Editing an antibody Fv against a bacterial periplasmic heavy metal sensor

The target was a bacterial periplasmic heavy metal sensor: MGEELKKDRAESKRHMDNLKAELAKDSPDRVRIHEAINKMEAINTLIHLRRIDSLLDLRQLLTPKQREKFKRLGEKREHAMKKEGKKPRR

The starting binder had heavy (HC) and light (LC) chains, each numbered sequentially: VH: EVKLEESGGGLVQPGGSMKLSCVASGISLYLKFLSWVRQSPEKGLEWVAEIDNYLMGYATHYAASVKGRFTISRDDSKSSVYLQMNNLRPEDTGIYYCTTTDLLDEAMKYWGQGTSLTVSS VL: DIVLTQSPASLAVSLGQRATISCRASESLSDDVGSDLNWFQQRPGQPPKLLIYAADNLESGVPARFSGSGSGTDFSLNIHPMEEDDTAMYFCQQSEELPYTFGGGTKLEIK

This is the structural model for those sequences.
């Protein structure tokens, strides 16, 4: 898990760096830009799915009291993000 | 034996930058939330920043006084947490502790010895 | 933000007697699964050490003479009997919501 995540994050970052480098050119290649974005987003999607699956697996191991604590932790984090994100209404 | 060891503090001028590091041994950080808490005579103990674990998406949270200037990060493979501090102000002066919080208990159980930061002309 | 007010600011207690430190929260802390109010001890030159979590749970390795109580906005730390090693600063801390906040501290010493 740790080694696979590290590899995937490094690969995603490599594509992001390629994107930034291409955008900095006087005549950026649109094909290279699209390829970098698509590859980066595909890797990020896989990372996200693995994380959610691991989270669901953890929940199955918790007692009812622990599940309630976990639910409240999620609510506290959601509330904190709203409090920090004084963004336009959308 | 669990140990958290901070490093990187020192003397810096206002507007300067500093990066703090904290290395954990004897404990797995996988399920831990990691925080920085600072202490000064004027403000006492003050929570500064927290980074969630992998399962919670490594989400970051900051005290209003440091948001936009400080960046918390972690590297679980190195058992480490970091605090990048930019545009430092005299009121950032204090002892900085790294600490761990369990996912379910939300209690700061393990603390480092602290590293001193002084922001002064 | 939740403000925690500790009292007294300083307390001197004879060996073997009871020390009581109060912490008042500016907002009620929920207690459905235990109140998110913690207590820390800090000796000079050392980091804080967790004593009590979730208002009344004794942390592993902490002597049984320490106990916590309270709910809502009013919480207490009790030390009985008072020992020489208990000379320290004591802080309450809430983890009900971010930003986490600490009380101003209570200096406890032997009379």
């Amino acid at each position: 898990m740790g080694e696979e995540l590290k590899k995937d994050r490094a690969e995603s970052k490599r594509h992001m760096d390629n994107l930034k480098a291409e955008l900095a050119k006087d005549s950026p290649d649109r094909v290279r830009i699209h390829e970098a974005i698509n590859k980066m987003e595909a890797i990020n999607t896989l990372i996200h799915l693995r994380r959610i699956d691991s989270l669901l697996d953890l929940r199955q191991l918790l007692t009812p009291k622990q599940r309630e604590k976990f639910k409240r932790l999620g609510e506290k984090r959601e509330h904190a993000m709203k409090k920090e994100g004084k963004k336009p209404r959308r | 034996e669990v140990k958290l060891e901070e490093s990187g503090g020192g003397l810096v001028q206002p507007g300067g930058s500093m990066k703090l590091s904290c290395v954990a041994s004897g404990i797995s950080l996988y399920l831990k939330f990691l925080s920085w808490v600072r202490q000064s005579p004027e403000k006492g103990l003050e929570w500064v920043a927290e980074i969630d674990n992998y399962l919670m998406g490594y989400a970051t949270h900051y005290a209003a006084s440091v948001k936009g200037r400080f960046t918390i990060s972690r590297d679980d493979s190195k058992s480490s947490v970091y605090l990048q501090m930019n545009n430092l102000r005299p009121e950032d002066t204090g002892i900085y502790y790294c600490t761990t919080t369990d996912l379910l208990d939300e209690a700061m159980k393990y603390w480092g010895q602290g590293t001193s930061l002084t922001v002064s002309s | 933000d939740i403000v925690l007010t500790q009292s007294p600011a300083s307390l001197a207690v004879s060996l073997g007697q009871r020390a009581t430190i109060s912490c008042r929260a500016s907002e009620s802390l929920s207690d459905d699964v235990g109140s998110d109010l913690n207590w820390f001890q800090q000796r000079p030159g050392q980091p804080p050490k967790l004593l009590i979590y979730a208002a009344d749970n004794l942390e592993s390795g902490v002597p049984a003479r320490f106990s916590g109580s309270g709910s809502g906005t009013d919480f207490s730390l009790n030390i009985h009997p008072m020992e020489e090693d208990d000379t320290a600063m004591y802080f309450c801390q809430q983890s009900e919501e971010l930003p986490y906040t600490f009380g101003g501290g209570t200096k406890l010493e032997i009379k």

All structures and outcomes described here were computed, and none was verified by measurement.

The first step combined HC Glu50Ser, HC Tyr54Gln and LC Asp36Ser, and predicted affinity sank far below that of the start. HC Glu50 had formed a salt bridge with target Arg77, LC Asp36 had paired with target Lys69 and Lys76, and HC Tyr54 had rested on target Leu5 and Arg51. The variant could not be placed reliably. Removing complementary charges and an aromatic ring together probably cost too much, and the start remained the current lead.

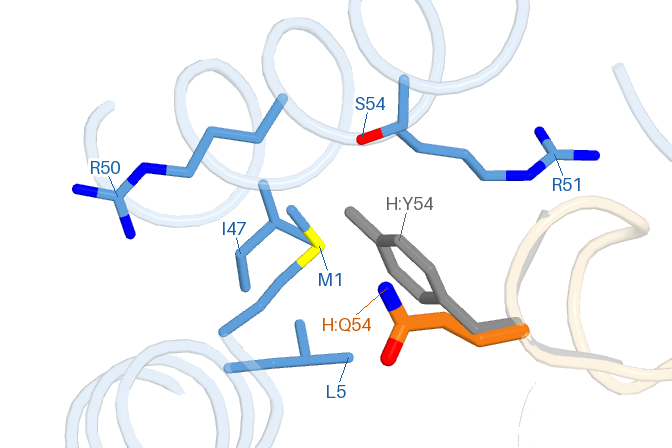
HC Tyr54Gln is shown near target Leu5 and Arg51, with the old side chain gray, the new one orange and target residues blue. Here and below, any dashes link polar atoms that lie close in one sampled model; the discussion ignores those that don't recur across predictions.

When HC Leu55Ile was introduced alone, predicted binding weakened. Leucine had lain against target Ser54 and Leu55, with its backbone hydrogen-bonded to target Arg51. The variant had no dependable binding geometry and was set aside. Isoleucine branches closer to the backbone, which may have fitted poorly in the loop as it then stood.

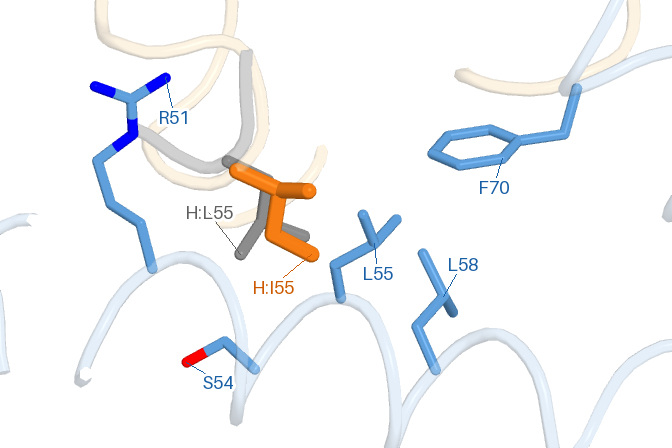
HC Leu55Ile is shown beside target Arg51, Ser54, Leu55 and Leu58.

LC Asp36Ile with LC Tyr100Phe seemed to leave modelled affinity intact. The salt bridges to target Lys69 and Lys76 disappeared, as did the tyrosine's hydrogen bond to target Arg77, and the replacements only grazed the target. Those polar contacts were apparently dispensable here, but the current lead was retained.

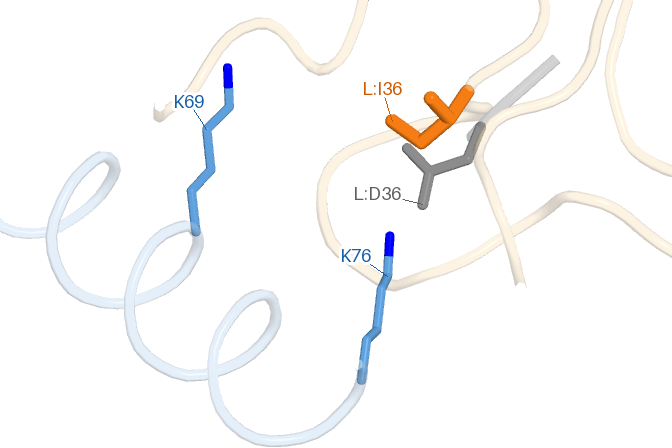
LC Asp36Ile is shown with target Lys69 and Lys76.

After HC Gly57Asn, the binder was predicted to hold the target more tightly. Glycine had scarcely reached target Arg51, whereas asparagine lay against both Arg51 and Arg89. A small polar side chain probably filled unused space between the arginines, outweighing the lost contact of HC Met56 with target Phe70. This variant became the current lead.

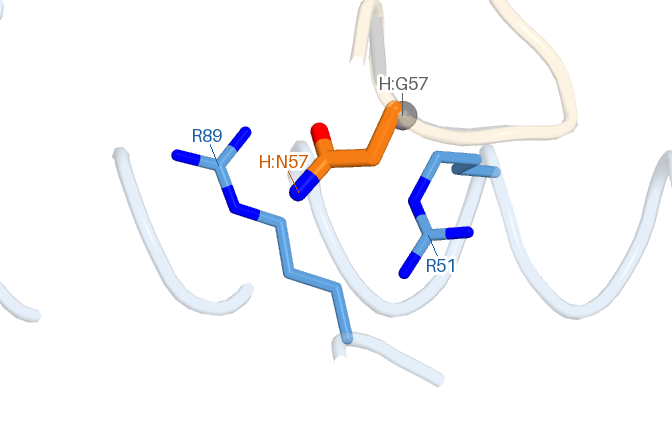
HC Gly57Asn is shown with target Arg51 and Arg89.

With HC Leu104Tyr, computed binding was far worse than that of the current lead. This leucine, in the third heavy-chain loop, had nestled against target Gln66 and Phe70. No convincing complex emerged with tyrosine, suggesting that its ring was too bulky, and the edit was dropped.

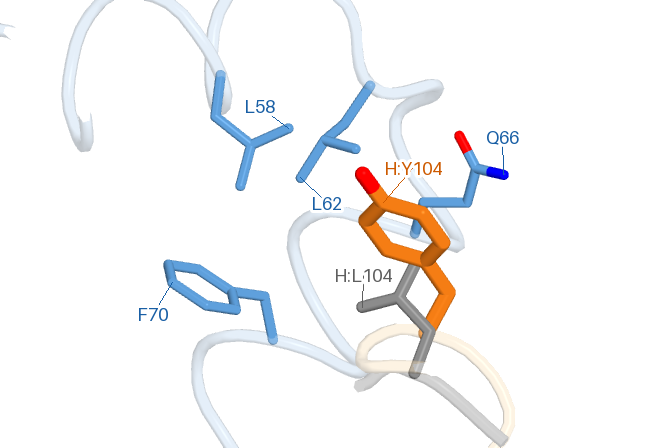
HC Leu104Tyr is shown among target Leu58, Leu62, Gln66 and Phe70.

The next step joined HC Leu103Ile, LC Gly34Gln and LC Tyr100Trp, and predicted affinity rose. Isoleucine kept the contacts with target Phe70 and Leu73, glutamine added packing against target Arg72, and tryptophan gave up the hydrogen bond to target Arg77. Elsewhere, HC Leu55 reached target Leu58, and HC Met56 shifted from target Arg77 to Phe70 and Leu73. Better packing plausibly explained the gain, although no single edit could be credited. All three entered the current lead.

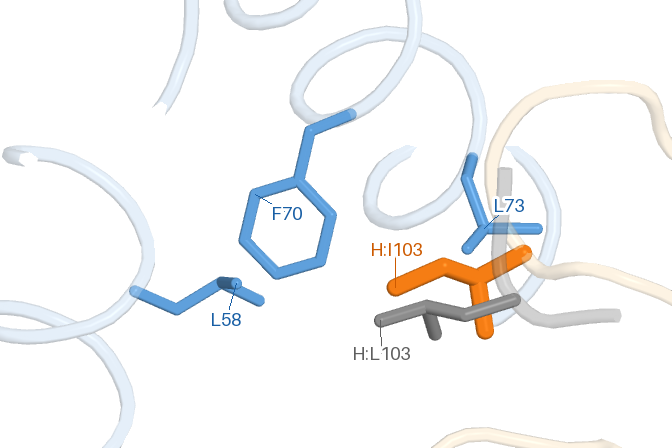
HC Leu103Ile is shown with target Leu58, Phe70 and Leu73.

When HC Tyr30Arg, HC Asn57Asp and HC Glu106Asp were introduced, modelled binding was essentially unchanged. HC Asp57 formed salt bridges with target Arg9, Arg51 and Arg89, and HC Asp106 exchanged target Arg72 for Arg77. However, HC position 30 lost its contact with target Met1, and HC Asp52 let go of target Arg77. Gains and losses may have cancelled, and the current lead stood.

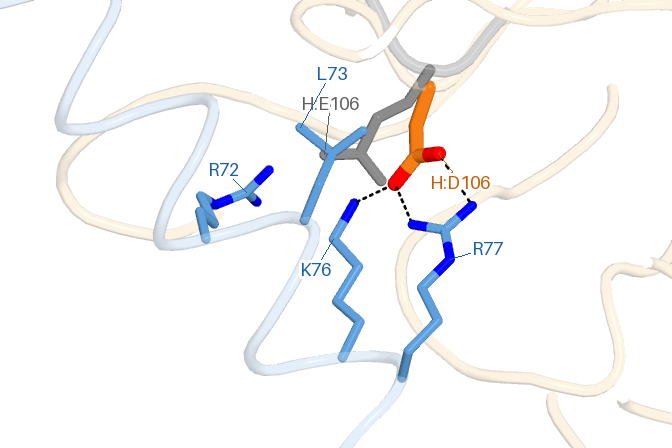
HC Glu106Asp is shown beside target Arg72, Leu73, Lys76 and Arg77.

HC Tyr30Leu with HC Met56Asn appeared to diminish predicted affinity sharply. Tyrosine had touched target Met1, and methionine had covered target Phe70 and Leu73. The variant found no reliable placement and was discarded. A short polar side chain facing that hydrophobic patch was the likelier problem, though it was not tested separately.

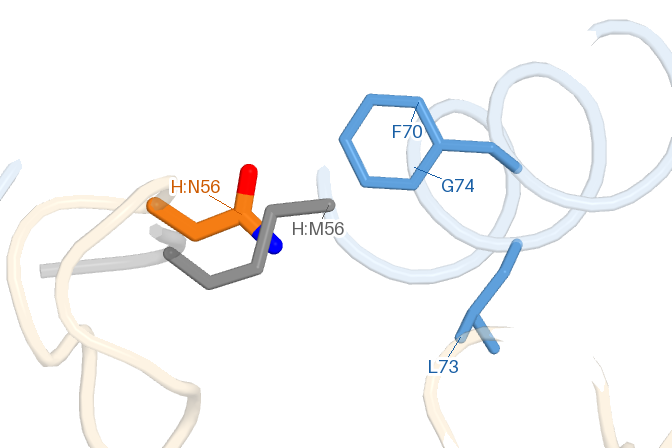
HC Met56Asn is shown with target Phe70, Leu73 and Gly74.

After HC Phe33Arg, HC Tyr58Leu and LC Asp31Ser, the binder was expected to hold on far more loosely. HC Phe33 had leaned on target Leu73 and Arg77, and LC Asp31 had paired with target Arg72, while HC Tyr58 had only brushed target Leu5 and Arg9. The new contacts were uncertain, but adding a positive charge and removing a negative one probably suited this basic surface badly. None of the edits was kept.

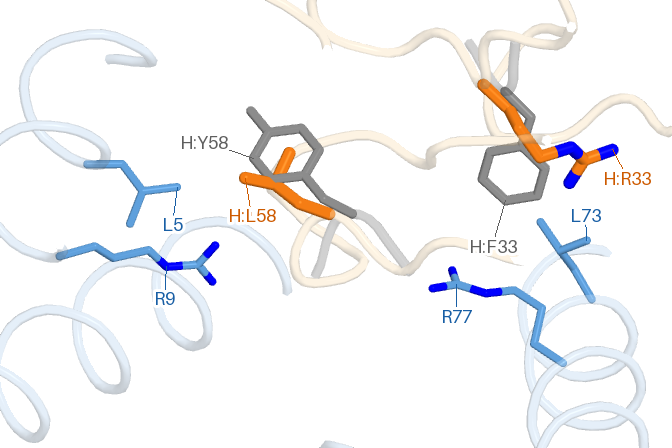
HC Phe33Arg and HC Tyr58Leu are shown with target Leu5, Arg9, Leu73 and Arg77.

With HC Glu106Asp and LC Glu96Arg, computed binding was better than that of the current lead. The shorter acid kept target Leu73 and Lys76 and again traded Arg72 for Arg77, this time without breaking the salt bridge from HC Asp52. HC Ile103 gained target Leu58, while HC Phe33 and Met56 lost target Leu73. LC Arg96 replaced a salt bridge to target Arg72 with a nearby like charge, so the contacts did not fully explain the gain. Both edits were carried forward.

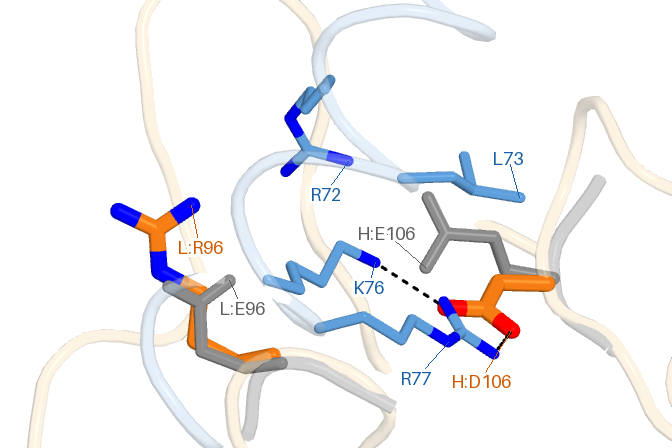
HC Glu106Asp and LC Glu96Arg are shown near target Arg72, Leu73, Lys76 and Arg77.

The following step combined HC Asp52Glu, HC Leu55Ile and HC Leu104Ile, and predicted affinity climbed above that of the current lead. The longer HC Glu52 lay along target Arg77 and moved its salt bridge to target Arg89, which HC Met56 also engaged. HC Ile55 kept target Ser54, Leu55 and Leu58 and regained the backbone hydrogen bond to target Arg51. HC Ile104 reached target Leu62 and Lys69 in addition to Gln66. All three edits were adopted. Since HC Leu55Ile had been unfavorable alone, either its changed surroundings accommodated it or its companions outweighed its cost.

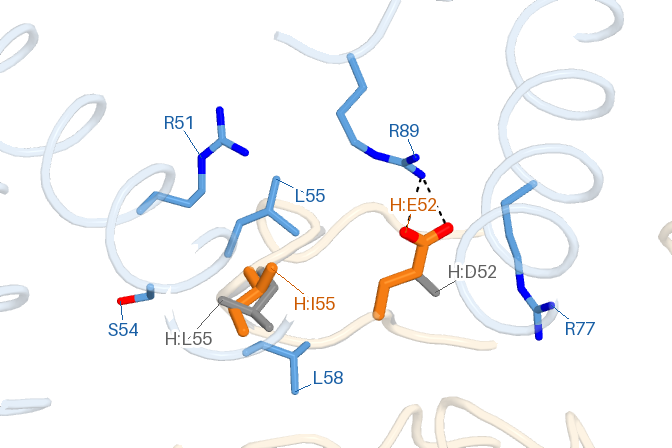
HC Leu55Ile and HC Asp52Glu are shown with target Arg51, Leu55, Arg77 and Arg89.

When HC Phe33Asp, HC Ile55Asp and LC Asp36Gln were introduced, modelled binding weakened greatly. Acids replaced the ring against target Leu73 and Arg77 and the isoleucine against target Leu55 and Leu58, while the light chain lost a charge paired with target Arg72 and Lys76. No trustworthy complex resulted, and the edits were rejected. Burying charges against leucines was probably costly, even on a target rich in basic residues.

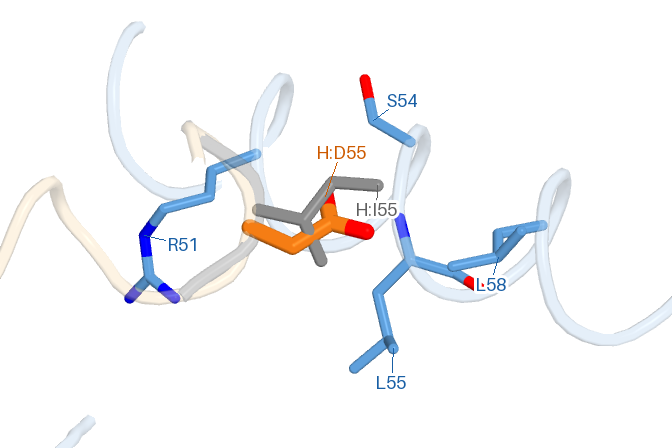
HC Ile55Asp is overlaid on the earlier design's pose, near target Arg51, Ser54, Leu55 and Leu58.

HC Asp106Phe alone seemed to cut predicted affinity severely. Aspartate had touched target Leu73 while forming salt bridges with target Lys76 and Arg77. The variant could not be positioned with confidence and was dropped. Both glutamate and aspartate had served here, so lost charge, added bulk or both were the likely cause.

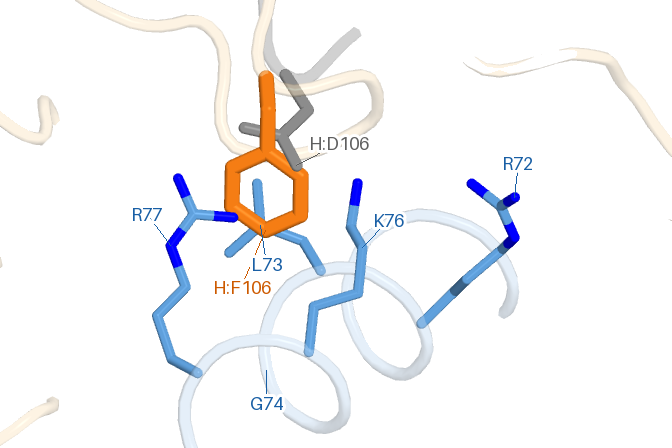
HC Asp106Phe is overlaid on the earlier design's pose, near target Leu73, Lys76 and Arg77.

After HC Phe33Glu and HC Tyr54Glu, the binder's computed hold was far looser. Phenylalanine had covered target Leu73 and Arg77, and tyrosine had lain on target Leu5 and Arg51, hydrogen-bonding to the latter's backbone. The new arrangement was unresolved, but glutamate presumably could not replace the broad packing surface of a ring. The current lead was unchanged.

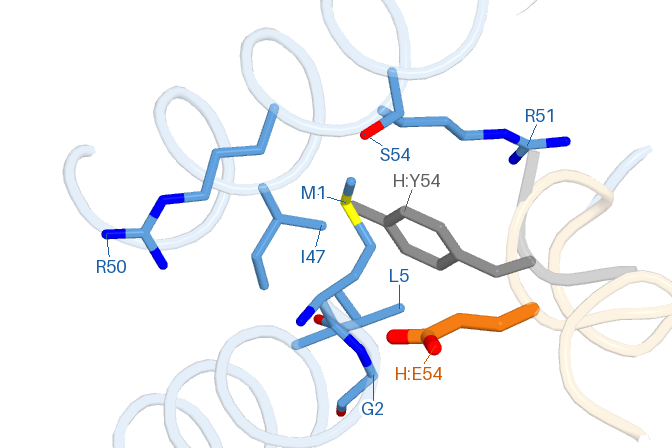
HC Tyr54Glu is shown among target Leu5, Ile47, Arg50 and Arg51.

With HC Ile103Val and LC Leu98Gln, predicted binding was much worse than that of the current lead. Isoleucine had contacted target Leu58 and Phe70, and leucine had sat against target Arg77 and Ala80. The variant gave no clear binding geometry and was not kept. Shortening one side chain and making the other polar may have eroded hydrophobic contact at either site.

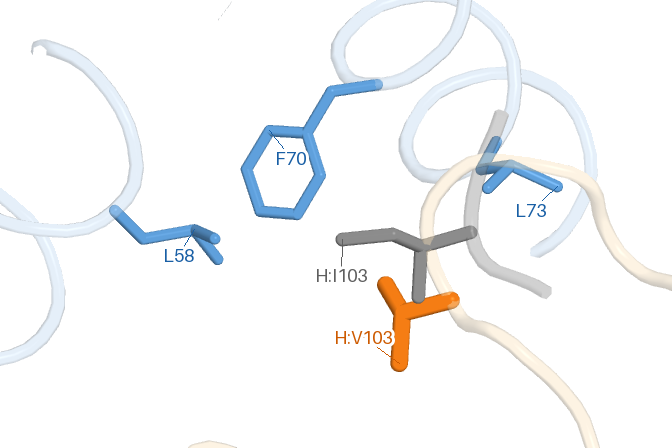
HC Ile103Val is shown with target Leu58, Phe70 and Leu73.

The HC Tyr58Gln variant's modelled affinity stayed about level with that of the current lead. Packing against target Arg9 gave way to a hydrogen bond with the same residue, and HC Ser77 gained a hydrogen bond to target Glu3. The exchange appeared roughly even, and the edit was not carried forward.

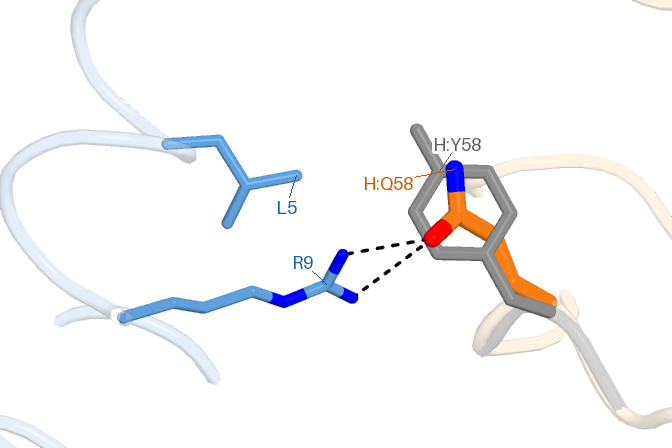
HC Tyr58Gln is shown with target Leu5 and Arg9.

The best design overall came from the eleventh step and was predicted to bind far better than the start, with a confidently modelled interface. It carried HC Asp52Glu, Leu55Ile, Gly57Asn, Leu103Ile, Leu104Ile and Glu106Asp, together with LC Gly34Gln, Glu96Arg and Tyr100Trp.

Its sequence was: VH: EVKLEESGGGLVQPGGSMKLSCVASGISLYLKFLSWVRQSPEKGLEWVAEIENYIMNYATHYAASVKGRFTISRDDSKSSVYLQMNNLRPEDTGIYYCTTTDIIDDAMKYWGQGTSLTVSS VL: DIVLTQSPASLAVSLGQRATISCRASESLSDDVQSDLNWFQQRPGQPPKLLIYAADNLESGVPARFSGSGSGTDFSLNIHPMEEDDTAMYFCQQSRELPWTFGGGTKLEIK

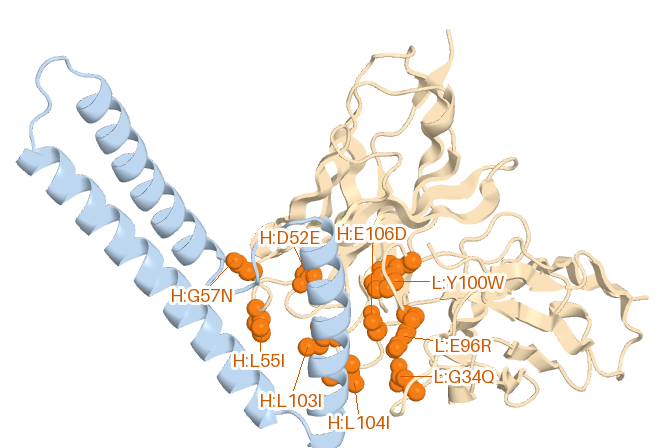
The whole final complex is shown with the target pale blue, the binder pale orange and side chains that differ from the start as orange spheres.

Taken together, the predictions favored hydrophobic side chains against the target's helical patch of Leu55, Leu58, Leu62, Phe70 and Leu73. HC Ile55, Met56, Ile103 and Ile104 supplied these, alongside the ring of HC Phe33 on target Leu73 and Arg77 and that of HC Tyr54 on target Leu5 and Arg51. Around this patch they favored acids at HC 50, 52 and 106, facing target Lys76, Arg77 and Arg89, a small polar residue at HC 57, and leucine at LC 98. HC 58, LC 36 and LC 100 were more tolerant.

The predictions disfavored aromatic rings at HC 104 and 106, and combinations that put charged or polar residues at HC 33, 54, 55 or 56, or that trimmed HC 103 while making LC 98 polar. Because most edits came in groups, many of these preferences remained inferences. Extra salt bridges did not guarantee a predicted gain, and the favored designs placed their acids beside well-preserved hydrophobic packing.